Mutants of a minibinder against region 4 of sigma-70

The binder covered a mostly helical surface on region 4 of sigma-70 from Pseudomonadota, where leucines, phenylalanines and other nonpolar side chains lay among a few charged ones. It was a 74-residue minibinder that met this surface with its first and second helices.

Target sequence: MIKLASKNRRLIRKLEQAMLRMAPCDRVIFLGHFVDDATFFELARQHGVSVAEVEAALRRGLVILADILEPEPQRWWRFWRR

Starting binder sequence: SIMKRIVQLFFNISFYLIDDIRKQKAAGSKKAKKKVAFNLKRLALLIEQIKEFGGPEFQATLKDVEKLLKEVAQ

The two are predicted to dock like this:
Amino acid sequence: MIKLASKNRRLIRKLEQAMLRMAPCDRVIFLGHFVDDATFFELARQHGVSVAEVEAALRRGLVILADILEPEPQRWWRFWRR
Amino acid sequence: SIMKRIVQLFFNISFYLIDDIRKQKAAGSKKAKKKVAFNLKRLALLIEQIKEFGGPEFQATLKDVEKLLKEVAQ
Repeated sequence: MIKLASKNRRLIRKLEQAMLRMAPCDRVIFLGHFVDDATFFELARQHGVSVAEVEAALRRGLVILADILEPEPQRWWRFWRR
Repeated sequence: SIMKRIVQLFFNISFYLIDDIRKQKAAGSKKAKKKVAFNLKRLALLIEQIKEFGGPEFQATLKDVEKLLKEVAQ
């Protein structure tokens, strides 16, 4: 119970950090598509950009999210230093 | 619940990645092959998150996504 809530809280914090890393315009497009189910065309129209620019914003957001979700490659090396 | 919405977000991203892999494989260029490898890695990462945080209600959809991953990884 407490262990499950702690894991959930950690994931939520990671997602918050990913959102903060995104440029504000990229973040709005990312959330519009993946949370609000807006199409590429609707987002392009809403933001006055091309569909290609919408897709580029989504890809930049996905890079940031994936980076935060990946385990740190040096995690066990940190045990050596402590 | 917020956790359910987060897991649904990861599924939405996973389906986007699957569709993009299919498009890039059809294109067949060297750049497209590099993008496929990148997106396969990201898809595997998201599936691991869904497994860790998803409950029983997501297991059927998870099996579908895992089947799609095997299909697009060939």

All structures and outcomes were computed rather than measured, with each effect resting on a structure prediction model's score for the interface.

The mutant M3Q+I13V was far inferior to the starting design by the score. On the binder's first helix, Met3 had rested against target Asn8 and Ile12, and Ile13 against target Phe34 and Leu62. The mutant could not be placed reliably on the target. A more polar residue at one site and a smaller one at the other may each have cost nonpolar contact, but this pair could not separate them.

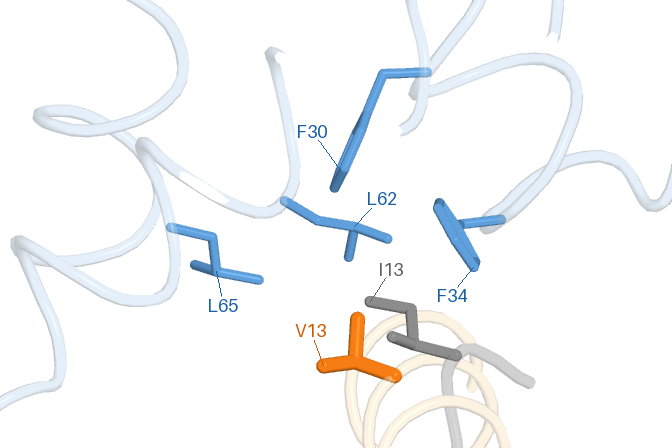
The I13V site with target Phe30, Phe34, Leu62 and Leu65, showing the old side chain in gray, the new one in orange and target residues in blue. Throughout, dashed lines are the polar contacts of just the one model drawn; some don't hold up in repeat predictions, and the text doesn't count them.

K35I was far superior by the score and became the best design so far. Lys35, on the binder's second helix, had made no consistent contact, and isoleucine only grazed target Arg59. So slight a contact hardly explained the gain, though removing a positive charge near the arginine may have helped.

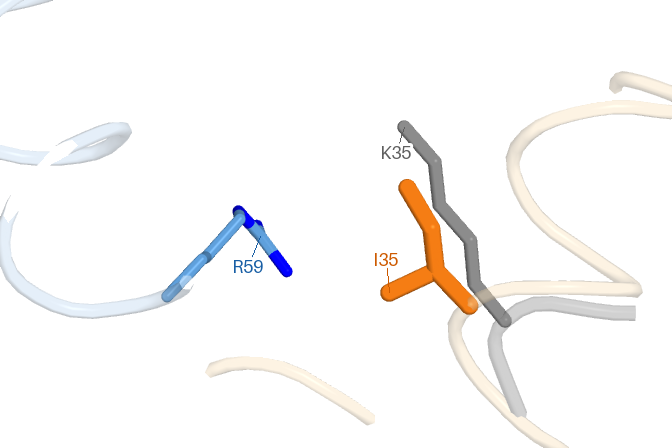
K35I beside target Arg59.

Added to that design, L45Y proved superior by the score and was kept. Leu45 of the second helix had lain against target Ala66, Leu69 and Glu70. Tyrosine met Leu69, Glu70 and Pro71 and formed a hydrogen bond to the Leu69 backbone. Binder Phe38 also reached target Val63 and binder Arg42 formed a salt bridge with target Glu70, while binder Gln49 and Glu52 lost some packing. The benefit may have come from the hydrogen bond or from these neighboring adjustments.

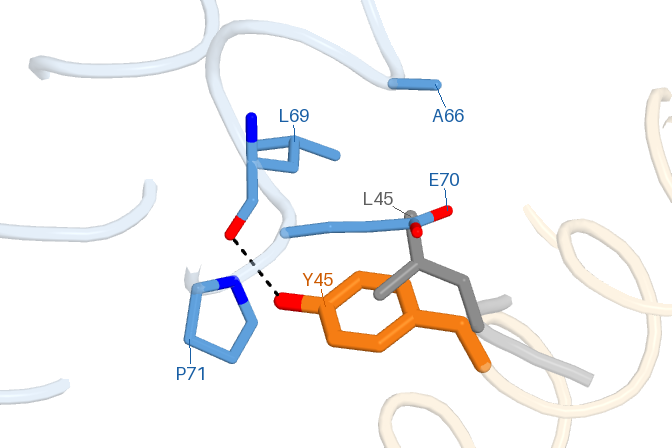
L45Y with target Ala66, Leu69, Glu70 and Pro71.

Y45D+E52Q came out far inferior by the score to the best design so far. Aspartate gave up the tyrosine's contacts and put a negative charge near target Glu70. Further along the second helix, Glu52 had formed a salt bridge with target Lys7, which glutamine only brushed. Lost packing and charge repulsion were plausible causes, although neither mutation was tested alone.

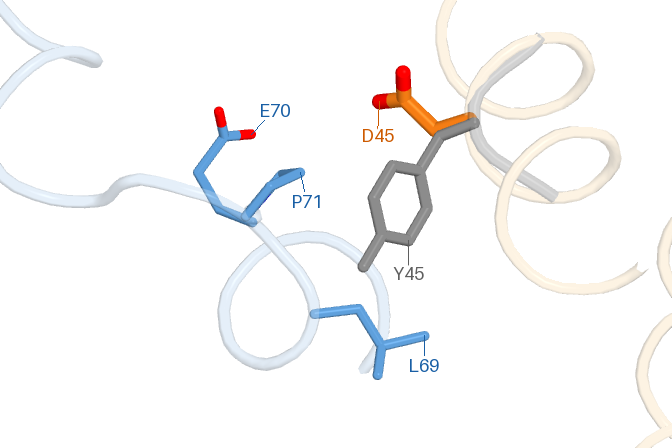
Y45D with target Leu69, Glu70 and Pro71.

By the score, Y16M+F38L was far inferior. Binder Tyr16, on the first helix, had contacted target Phe34, Phe40 and Leu62, and binder Phe38, on the second, had touched target Val63. With both aromatic rings gone, no dependable complex was predicted. Either ring may have supplied a broad surface that its replacement could not.

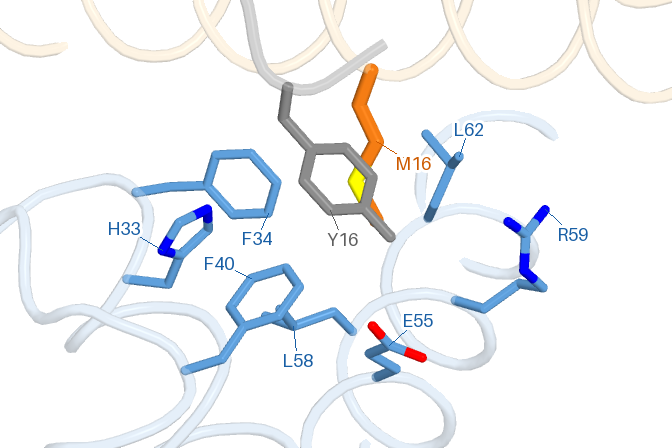
Y16M among target residues including Phe34, Phe40 and Leu62.

M3Q on its own was far inferior by the score. Where methionine had fitted against target Asn8 and Ile12, glutamine scarcely reached Asn8, and binder Phe10 lost contact with target Leu15. The two side chains are similar in length, which suggested that nonpolar character mattered here. This mutation could have accounted for the M3Q+I13V result, leaving the effect of I13V unknown.

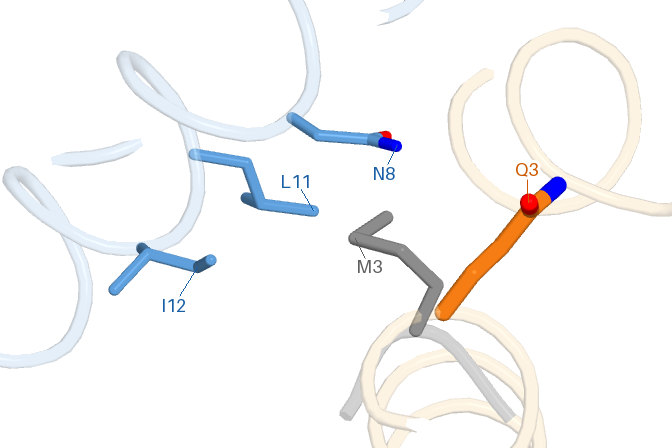
M3Q with target Asn8, Leu11 and Ile12.

The pair I6W+F38M gave a mutant far inferior by the score. Ile6 on the binder's first helix had contacted target Leu15, and binder Phe38 target Val63. The mutant's placement was too uncertain to read new contacts. Tryptophan may have crowded its site, or the loss of the Phe38 ring may have mattered, a feature shared with Y16M+F38L.

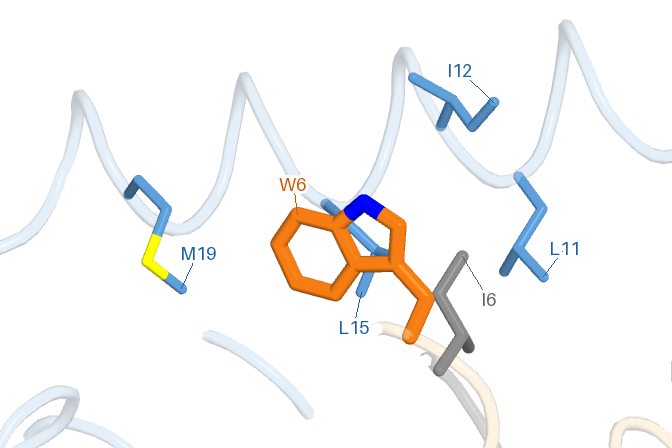
I6W with target Leu11, Ile12, Leu15 and Met19.

With I13W, the design was far inferior by the score. Tryptophan retained the isoleucine's contacts with target Phe34 and Leu62 and added Leu65 and Ala66, but the binder shifted. Although other contacts formed, binder Leu9, Phe10 and Phe38 parted from target Phe34, Leu15 and Val63, respectively. The large ring probably made room for itself at the expense of the surrounding fit.

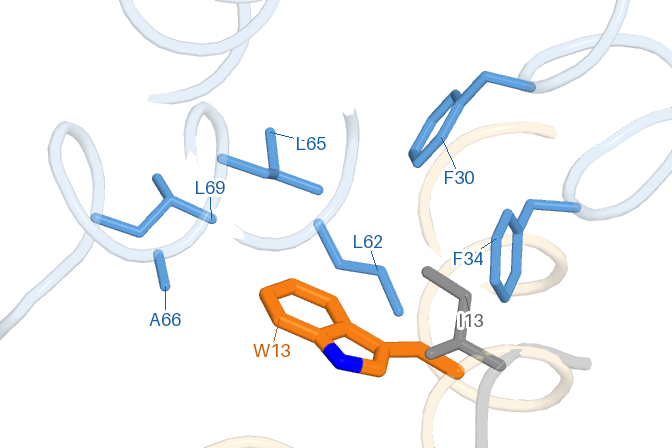
I13W among target residues including Phe34, Leu62, Leu65 and Ala66.

F10L+K23S ranked as far inferior by the score. On the first helix, Phe10 had nestled among target Leu11, Leu15 and Leu69, and Lys23 had formed a salt bridge with target Glu55. No trustworthy arrangement emerged for the mutant. Leucine may have been too small to span that cluster, and serine could not replace the charge, but their shares of the loss were unresolved.

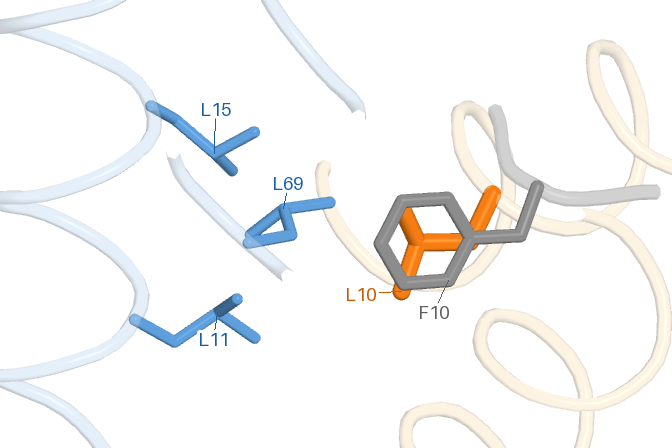
F10L with target Leu11, Leu15 and Leu69.

L9M was about level with the best design so far by the score and was not kept. Leu9 on the first helix had touched target Phe34, and methionine extended this to Leu15 and Val35. Either nonpolar side chain seemed adequate, and the longer reach brought no clear advantage.

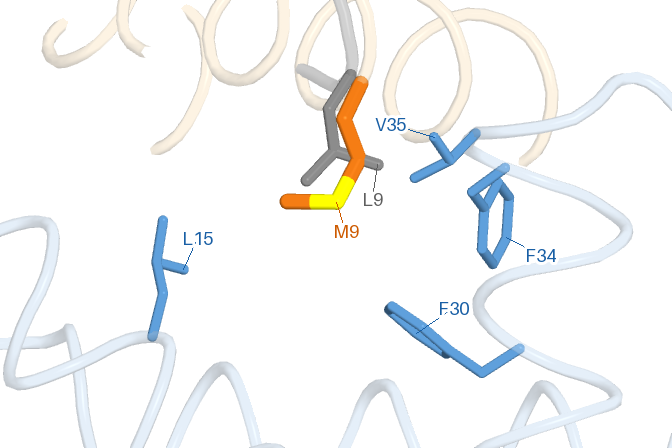
L9M with target Leu15, Phe30, Phe34 and Val35.

The mutant R42L+L46I was superior by the score, and both second-helix mutations were carried forward with K35I and L45Y. Arg42 had contacted target Ala66 and paired with Glu70. Leucine gave up the salt bridge and settled against Leu62 and Ala66. Binder Leu46 had made no lasting contact, and isoleucine only skimmed target Leu69.

Around them, binder Ile35 now packed against target Arg59, and binder Phe38 against target Leu62 and Ala66. Binder Ile13 lost its contact with target Leu62, and binder Tyr45 its hydrogen bond. A closer nonpolar fit along the second helix was a likely explanation, though neither mutation could be credited separately.

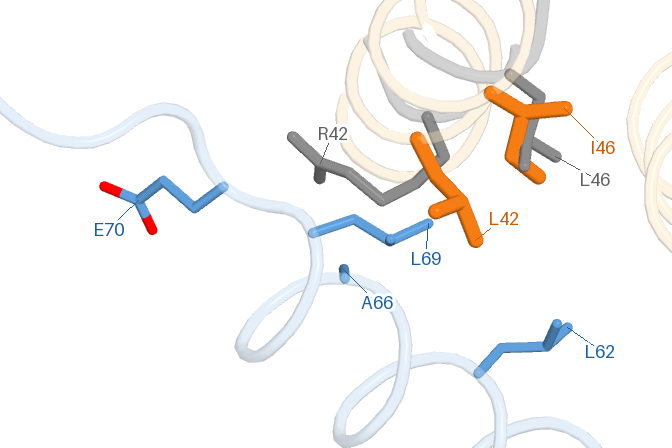
R42L+L46I with target Leu62, Ala66, Leu69 and Glu70.

On this new background, E52L left the design essentially unchanged by the score and was not adopted. Glutamate's salt bridge to target Lys7 disappeared, and leucine found no regular partner. That charge pair apparently contributed little, as is common for salt bridges exposed to water.

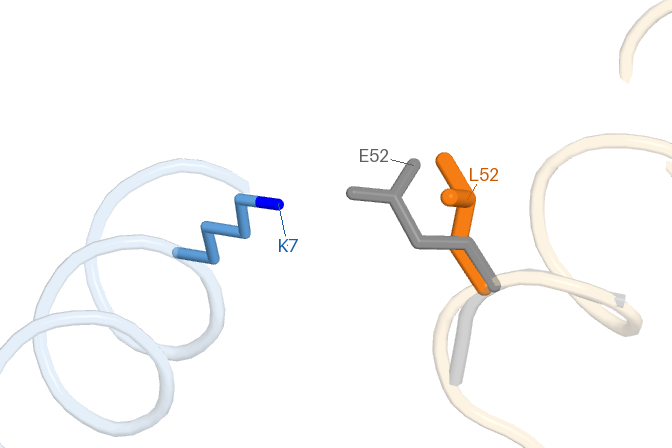
E52L beside target Lys7.

By the score, F53H was comparable to the best design so far, which stayed in place. Like phenylalanine at this second-helix position, histidine lay against target Lys7, Asn8 and Leu11. It added a hydrogen bond to Asn8, while binder Glu52 lost its salt bridge. The site appeared to accept a more polar ring.

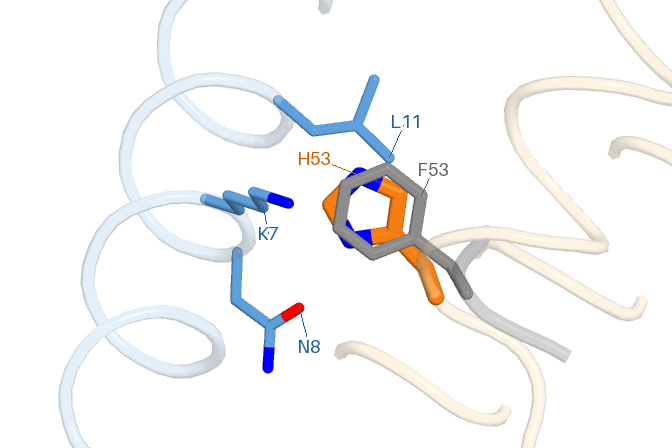
F53H with target Lys7, Asn8 and Leu11.

F53T made little difference by the score and was set aside. Of the phenylalanine's partners, threonine retained only target Leu11. Binder Ile13 gained contact with target Phe30, and the salt bridge from binder Glu52 again disappeared. Together with F53H, this suggested that position 53 did not need a large nonpolar ring.

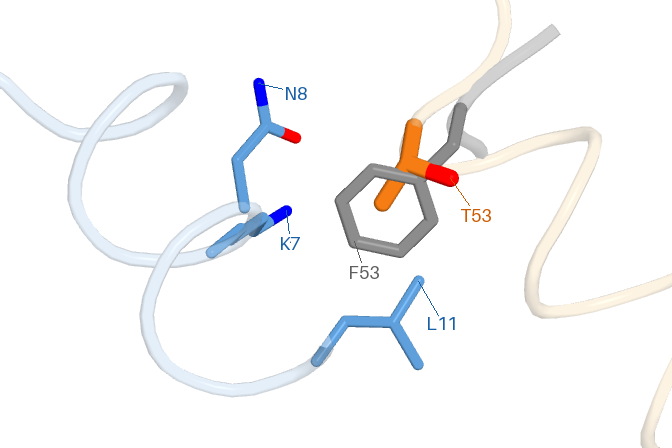
F53T with target Lys7, Asn8 and Leu11.

Q24W+L42D turned out far inferior by the score. Gln24 on the first helix had made only glancing contact with target Arg59, whereas binder Leu42 had covered target Leu62 and Ala66. The prediction gave no reliable position for the mutant. Burying aspartate against that nonpolar patch would probably be costly, but the bulky tryptophan could also have contributed.

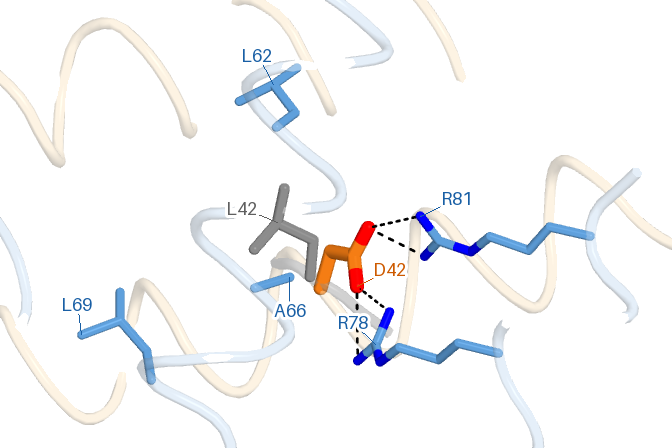
L42D among target residues including Leu62, Ala66 and Leu69.

Y45L, a return to the starting residue, was roughly equal by the score, and tyrosine was retained. Tyrosine had contacted target Ala66, Leu69, Glu70 and Pro71, while leucine held only Leu69 and Glu70. Tyrosine's earlier advantage thus seemed to depend on its surroundings. The hydrogen bond and the binder Arg42 salt bridge that arrived with it had both already gone with R42L+L46I.

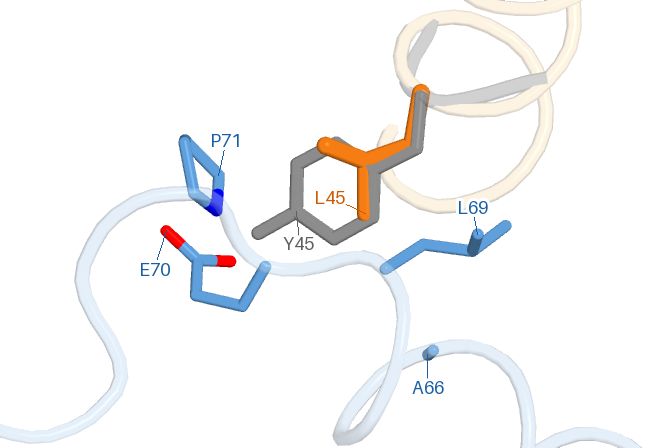
Y45L with target Ala66, Leu69, Glu70 and Pro71.

The best design overall carried K35I+R42L+L45Y+L46I. It was far superior to the starting design by the score, and its interface was predicted with confidence.

Final binder sequence: SIMKRIVQLFFNISFYLIDDIRKQKAAGSKKAKKIVAFNLKLLAYIIEQIKEFGGPEFQATLKDVEKLLKEVAQ

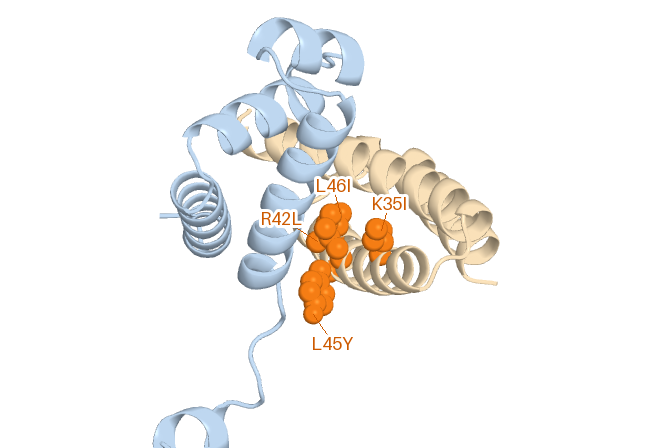
The whole final complex, with the target in pale blue, the binder in pale orange and the side chains that differ from the start as orange spheres.

The predictions favored a largely nonpolar binder face spread across both helices. On the first, the clearest evidence was for nonpolar methionine at position 3, against target Ile12, and a moderately sized residue such as isoleucine at 13, against target Phe34. Binder Ile6, Phe10 and Tyr16 covered the nearby leucines and phenylalanines, and binder Phe38 joined them from the second helix. These looked worth preserving, though they were changed only in double mutants.

On the second helix, the predictions preferred isoleucine to lysine at 35, beside target Arg59, and favored leucine at 42, over target Leu62 and Ala66, in combination with isoleucine at 46. In that setting, either tyrosine or leucine served at 45, and binder positions 9, 52 and 53 tolerated the single mutations tried. The changes to avoid were polar glutamine at 3 and bulky tryptophan at 13 and, less certainly, tryptophan at 6, loss of the aromatic rings at 10, 16 or 38, and aspartate at 42 or 45.